User: The target is ribonuclease VapC from the TACK group of archaea, possibly just one domain of it. The site is a mostly helical surface with adjoining loops, and the design facing it is a 74-residue helical minibinder.

Target sequence: MKISLVLDASAVAKWFVEEDESEEMRRIRDLHINGMVIIYIPSLLFVELSNALRYIGGLTPTDVINAIEALKILHLKVVSDLEVLDRAIEIAFNHSITVYDAVYVALARTTGSKLITYDKELLSKFSNIAGKASQIIKELSYTL

Starting binder: MSEEEERKRARRESFKALIKMLATKMKSNLSEIEELLENGSEEDLEEIRELLKDVLEILKAMWRIVREELRAER

Structure prediction before any mutation:
């Protein structure tokens, strides 16, 4: 039985810029590369990651384009935002979050995945499925 | 550290992370090819071909990124 994860832009950005928990995120990446976990992302992630990398600073447009190319090469499972949009809208209204953030929550619920995020609001409001990489790795060690 | 030096450091760290990620994926593909060859099945040739296509794409991306970085450092 294979464990599945959803990542948002705050998590994926740590693969491309050295920040707190980048080591843990690299462990998540390597689990995917070795076939130990399934990683789902919504198509929205590509846009949000591009924006996140733009605001971290120091990177050129080419650096961001190259990061997006590398992300595509990892062959994560990309799910169309439209496939989860109805559920995302309901979540956004019910929990007073943006539809953008709710897409990640909806995808995690639909796929039975844990959500890795560093967004404080998501961590607070969806603590039953959302966590930082360090938290999720610890949970995976009890299951794997 | 000046703002310019911080920007250069950020770009260098991003470059390293990117190349390491691509290299890790390439090594994984090459290891999978070795495992398939040990099995000796003709069914696996198409899968090996697909893994090699990925390796070629990764190599092209790494080559371009390194070339871009060398140009930027001049």
């Amino acid at each position: 039985m294979k464990i599945s994860l959803v990542l948002d832009a705050s998590a994926v950005a740590k693969w491309f810029v050295e920040e707190d928990e980048s080591e843990e995120m690299r462990r998540i990446r390597d689990l995917h590369i070795n076939g130990m976990v399934i990683i789902y992302i919504p198509s929205l992630l590509f846009v949000e990651l591009s924006n996140a990398l733009r605001y971290i600073g120091g990177l050129t447009p080419t650096d961001v384009i190259n990061a997006i190319e590398a992300l595509k090469i990892l062959h994560l499972k990309v799910v169309s935002d439209l496939e989860v949009l109805d559920r995302a809208i309901e979540i956004a209204f019910n929990h007073s979050i943006t539809v953008y953030d709710a897409v990640y929550v909806a995808l995690a619920r639909t796929t039975g995945s844990k959500l890795i995020t560093y967004d404080k609001e998501l961590l607070s409001k969806f603590s039953n499925i959302a966590g930082k990489a360090s938290q999720i790795i610890k949970e995976l060690s009890y299951t794997l | 550290m000046s703002e310019e030096e911080e920007r250069k450091r950020a770009r260098r760290e991003s470059f390293k992370a990117l190349i390491k990620m691509l290299a890790t994926k390439m090594k994984s593909n090459l290891s999978e090819i070795e495992e398939l060859l040990e099995n000796g099945s003709e069914e696996d040739l198409e899968e090996i071909r697909e893994l090699l296509k990925d390796v070629l794409e990764i190599l092209k991306a790494m080559w371009r990124i390194v070339r871009e970085e060398l140009r930027a450092e001049r």

Expert: All structures and outcomes here are computed from models of the complex, not measured. The binder's first helix lies across target F16, I33 and A70 and reaches the loop around G58. Its second helix meets target N66, E69 and I73.

User: Binder R11, in the first helix, rests against target T60 and forms a salt bridge with D63. Can you tell me whether R11I damages the interface?

Expert: Yes, predicted binding suffers badly. The variant cannot be placed reliably on the target, so its contacts are unknown. Isoleucine is short and uncharged, and losing the pairing with target D63 is a plausible cause. The starting design remains the baseline.

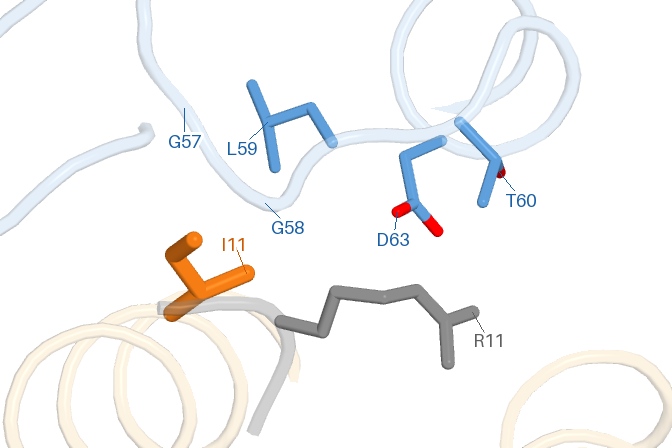
R11I near target G57, G58, L59, T60 and D63, with the old side chain gray, the new one orange and target residues blue. Only one of the repeated predictions is pictured each time, with dashes for its possible hydrogen bonds; only those that persist from model to model count as bonds in the text.

User: In the second helix, binder R64 hydrogen-bonds to target N66 and pairs with E69. What happens to binding in the R64D variant?

Expert: It is predicted to go down, so R64 stays. No dependable binding arrangement emerges. Aspartate has less reach and the opposite charge, probably turning attraction to target E69 into repulsion.

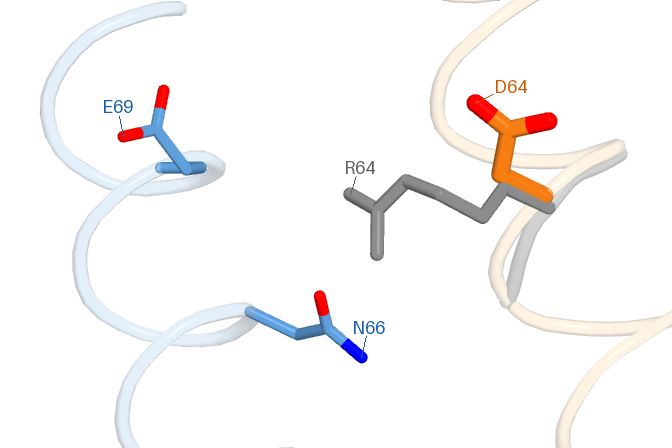
R64D beside target N66 and E69.

User: Next door, binder I65 leans on target N66. Does I65K favour binding or disfavour it?

Expert: It disfavours it in the prediction, and is dropped. Lysine keeps that contact, hydrogen-bonds to target N66 and forms a salt bridge with E69. However, binder R64 loses its hydrogen bond to target N66, and binder L18 loses target F16. The lysine may be competing for partners that R64 already serves.

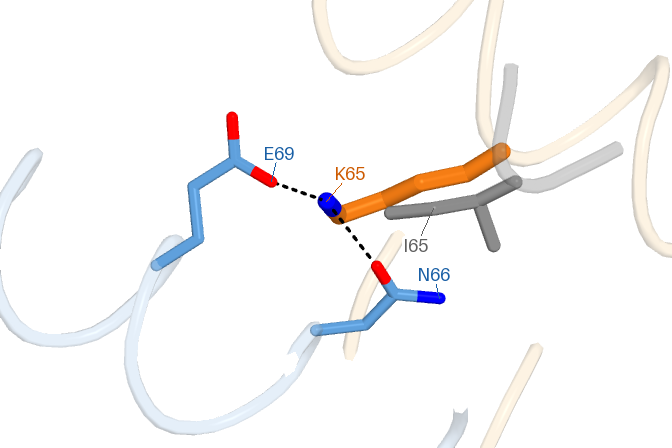
I65K with target N66 and E69.

User: Binder A10, in the first helix, only grazes target G57, G58 and L59. Describe the change in predicted affinity from A10N.

Expert: Predicted affinity rises, and A10N enters the baseline. Asparagine sits against target I56 and hydrogen-bonds to the backbone of G57. Binder R7 also gains target G57, while binder R11 gains target G58 and L59. An amide suits exposed backbone, and probably helps seat this end of the helix against the loop.

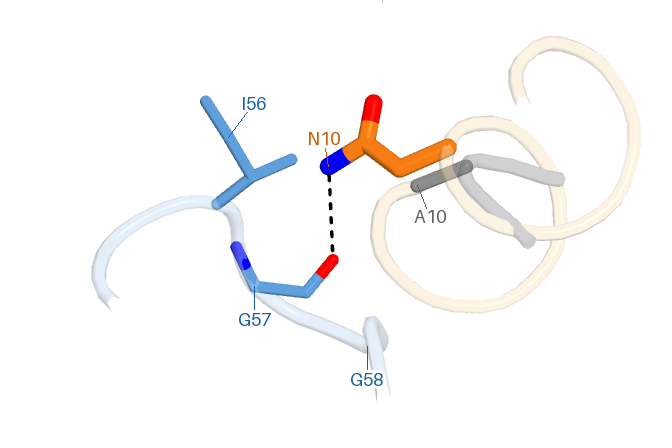
A10N beside target I56, G57 and G58.

User: Further along that helix, binder A17 touches target F16. Is binding better after A17L, or not?

Expert: Not better; it is essentially unchanged in the model, so alanine stays. Leucine reaches target V17 and E18 as well as F16, but the wider contact brings no evident benefit.

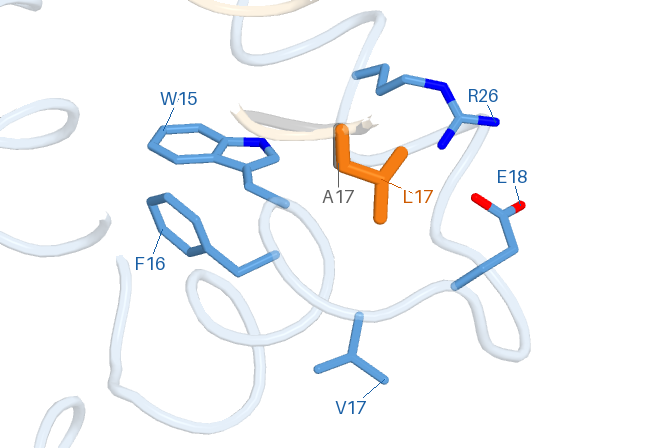
A17L among target W15, F16, V17, E18 and R26.

User: Binder L18, in the first helix, nestles against target F16, N66 and A70. Would L18F bind better or worse than the baseline?

Expert: Far worse, by prediction, so leucine stays. Phenylalanine keeps target F16 and N66 but trades A70 for D63 and A67, and binder R11 loses target L59. The rigid ring probably fits this space poorly despite being hydrophobic.

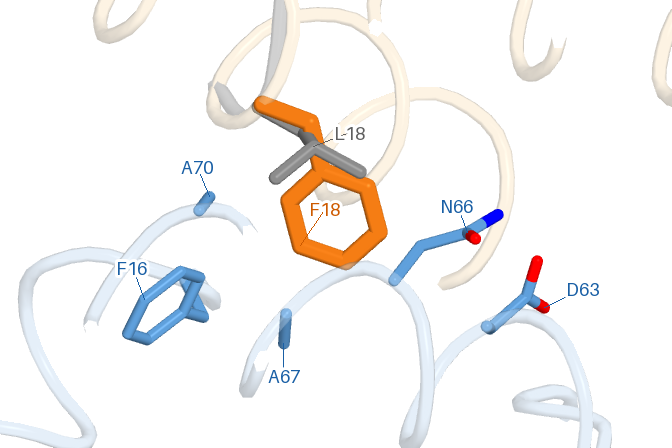
L18F among target F16, D63, N66, A67 and A70.

User: Late in the first helix, binder S28 hydrogen-bonds to the backbone of target I33. Does S28N damage the interface?

Expert: No, binding is expected to hold. Asparagine lies against target I33 without the hydrogen bond, perhaps exchanging one modest interaction for another. The baseline keeps serine.

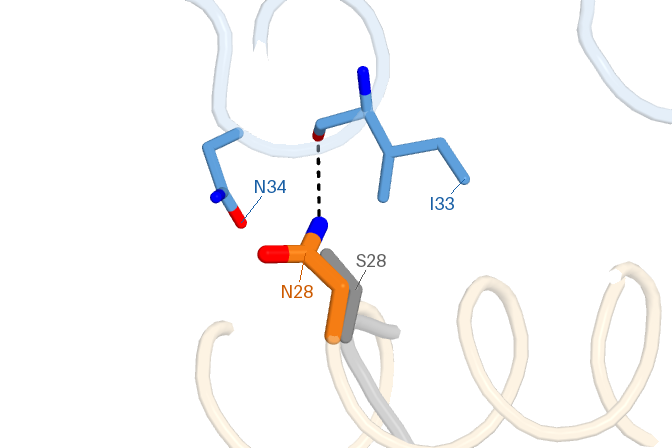
S28N near target I33 and N34.

User: Binder L22, also in the first helix, contacts target A70 and I73. What happens to binding with L22F?

Expert: Predicted binding stays put, and the swap is not kept. The ring adds target E69, and binder M21 gains target A70. Meanwhile binder R11 loses target G58 and L59, and binder K25 loses target I33. The gains and losses may cancel.

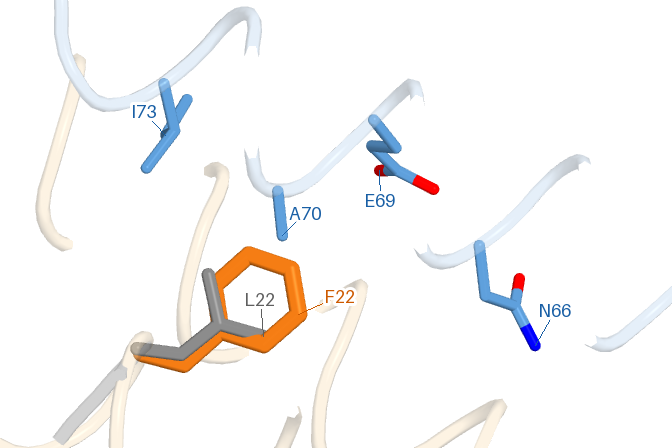
L22F beside target N66, E69, A70 and I73.

User: Binder K8, early in the first helix, has no consistent contact with the target. Does K8R favour binding or disfavour it?

Expert: Neither, the prediction suggests. Arginine finds no lasting partner either and keeps the same charge, so the interface probably notices little. K8 stays.

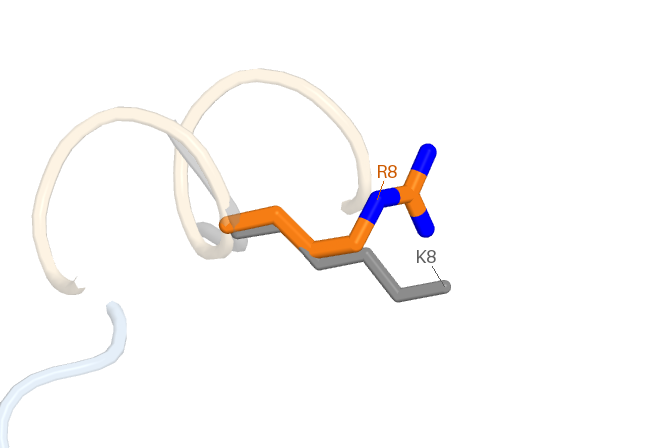
K8R, with no target residue close enough to draw.

User: In the second helix, binder A61 just brushes target E69 and I73. How does predicted affinity change with A61L?

Expert: It rises, making the baseline A10N/A61L. Leucine settles against target N66, E69 and A70, probably filling room that alanine leaves empty. That seems to outweigh binder R11 losing target L59 and binder L22 losing target I73.

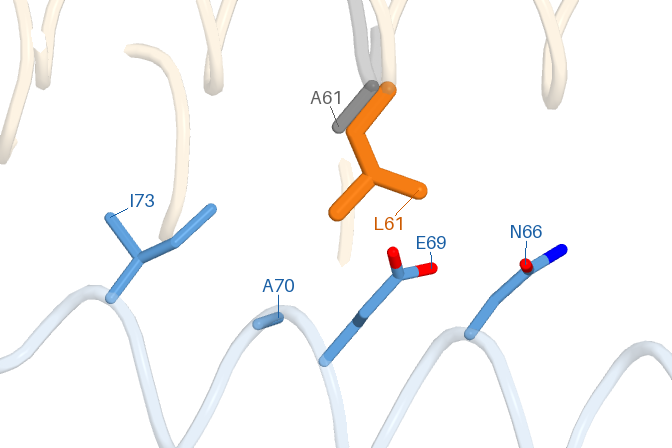
A61L facing target N66, E69, A70 and I73.

User: Binder R7, in the first helix, lies along target G57 and G58. Is binding better after R7K, or not?

Expert: Not better; computed binding is about the same. Lysine covers the same glycines, suggesting that either long, positive side chain serves here. The baseline retains R7.

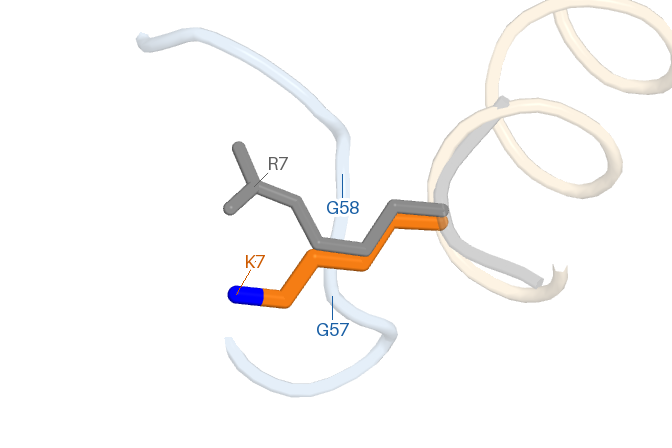
R7K alongside target G57 and G58.

User: From the first helix, binder M21 reaches target W15, F16, R29 and L74. Would M21A bind better or worse than the baseline?

Expert: Much worse, according to the model, so methionine stays. Alanine retains only target R29. Shortening the side chain probably leaves a gap against the hydrophobic patch formed by target W15, F16 and L74.

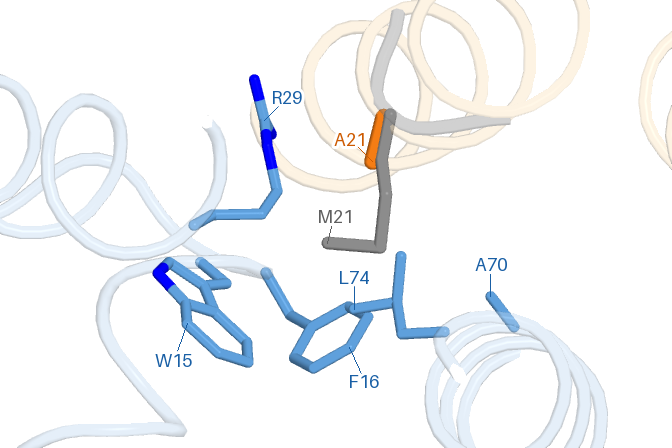
M21A among target W15, F16, R29, A70 and L74.

User: In this round's baseline, binder L18 touches target F16, N66, A67 and A70. Can you tell me whether L18Y damages the interface?

Expert: Yes, predicted binding suffers heavily, and the swap is discarded. Tyrosine keeps target F16, N66 and A67 and hydrogen-bonds to the backbone of D63, but loses A70, as phenylalanine does. The new bond apparently cannot make up for an ill-fitting ring.

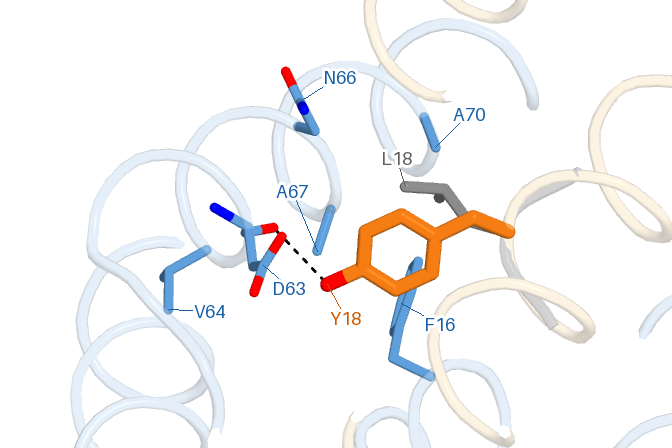
L18Y among target F16, D63, V64, N66, A67 and A70.

User: Binder K25, in the first helix, rests on target I33. What happens to binding in the K25F variant?

Expert: It goes down in the prediction, so lysine stays. Phenylalanine keeps target I33 and adds I73, L74 and H75. These contacts do not explain the decline.

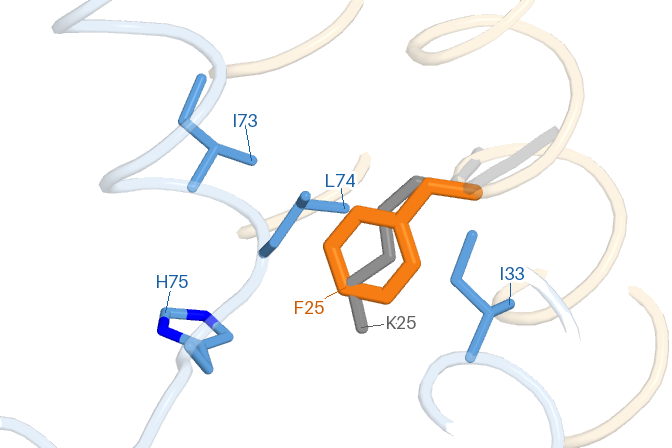
K25F near target I33, I73, L74 and H75.

User: Binder R64 still has its hydrogen bond to target N66 and its salt bridge with E69. Does R64K favour binding or disfavour it?

Expert: Neither, it seems from the model, and arginine stays. Lysine keeps the bond to target N66 without the salt bridge. Taken with R64D, this suggests that a long, positive hydrogen-bond donor suits the position, while the bridge itself is dispensable.

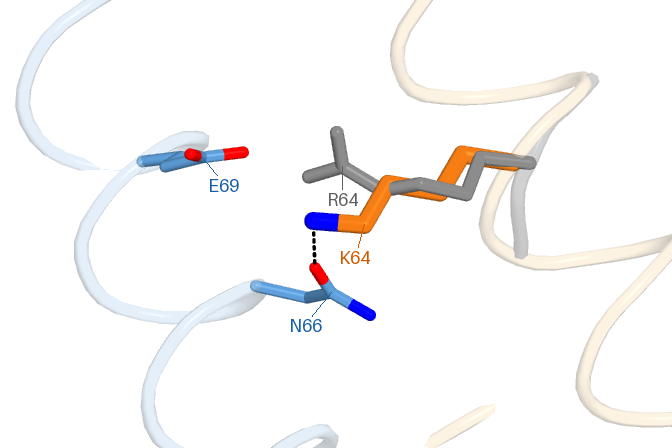
R64K facing target N66 and E69.

User: Describe the change in predicted affinity from L18N, which replaces the binder leucine lying against target F16, N66, A67 and A70.

Expert: Predicted affinity falls, so L18 is retained. Asparagine only skims those residues and target D63. Binder M21 gains target A70 and binder L22 regains target I73, but binder L61 loses target N66. A smaller, polar side chain probably fills the space too loosely, though it costs less than either ring.

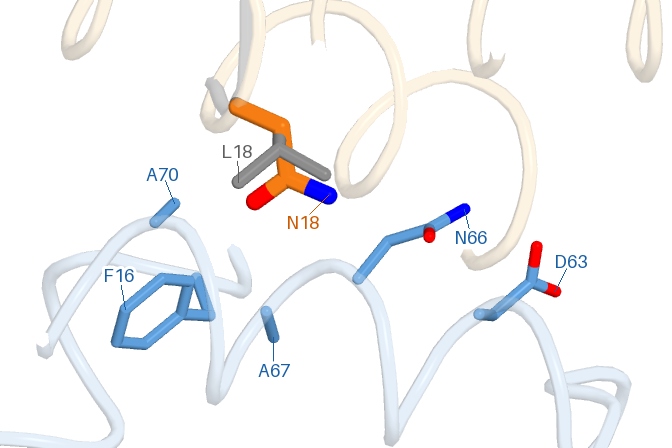
L18N among target F16, D63, N66, A67 and A70.

User: Binder K20, in the first helix, has no stable partner on the target. Is binding better after K20D, or not?

Expert: Better, yes, as predicted, and K20D joins the baseline. Aspartate forms a salt bridge with target R29. Reversing the charge probably turns an idle position near that arginine into an attractive one.

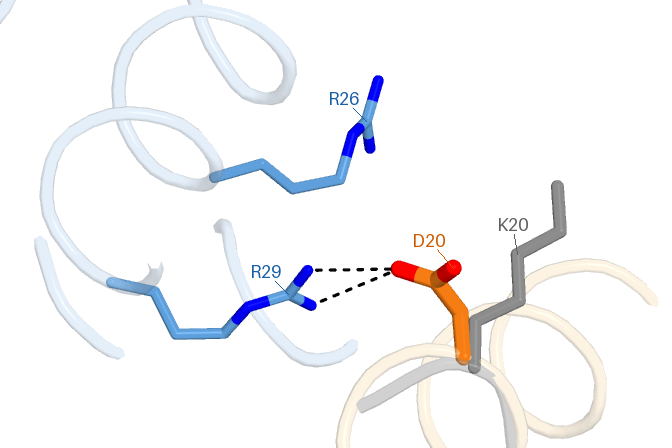
K20D near target R26 and R29.

User: Which design is best overall?

Expert: A10N/K20D/A61L, which is predicted to bind far better than the starting design and has a confidently modelled interface.

Final binder: MSEEEERKRNRRESFKALIDMLATKMKSNLSEIEELLENGSEEDLEEIRELLKDVLEILKLMWRIVREELRAER

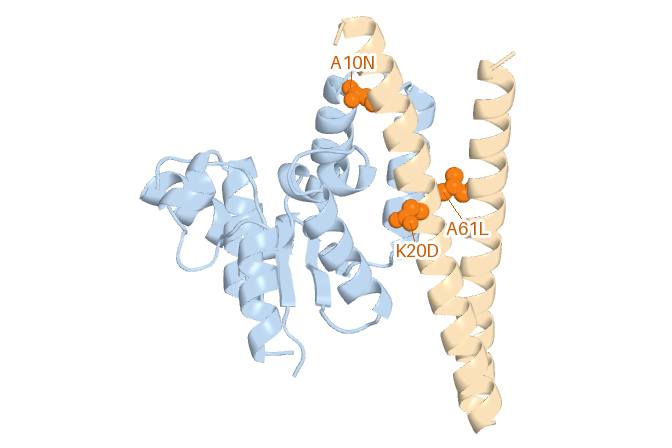
The whole final complex, with the target pale blue, the binder pale orange and the A10N/K20D/A61L side chains as orange spheres.

User: What does this target want from a binder?

Expert: The predictions favour a hydrophobic centre with closely fitting side chains. Binder M21 supplies the length to reach target W15, F16 and L74. Binder L18 fits among target F16, N66, A67 and A70, and binder L61 adds a nonpolar side chain against target N66, E69 and A70.

Around that centre, they favour matched polar groups: arginine at binder position 11 for target D63, an amide at 10 for the backbone of target I56 and G57, an acid at 20 for target R29, and arginine or lysine at 64 for target N66. Binder positions 7, 8, 17, 22 and 28 tolerate the swaps tried, without a clear gain.

The predictions argue against aromatic rings or a small polar residue at binder position 18, trimming 21 to alanine, isoleucine at 11, an acid at 64, lysine at 65 and phenylalanine at 25. They favour side chains whose shape and charge suit their place, and extra contacts alone are not enough.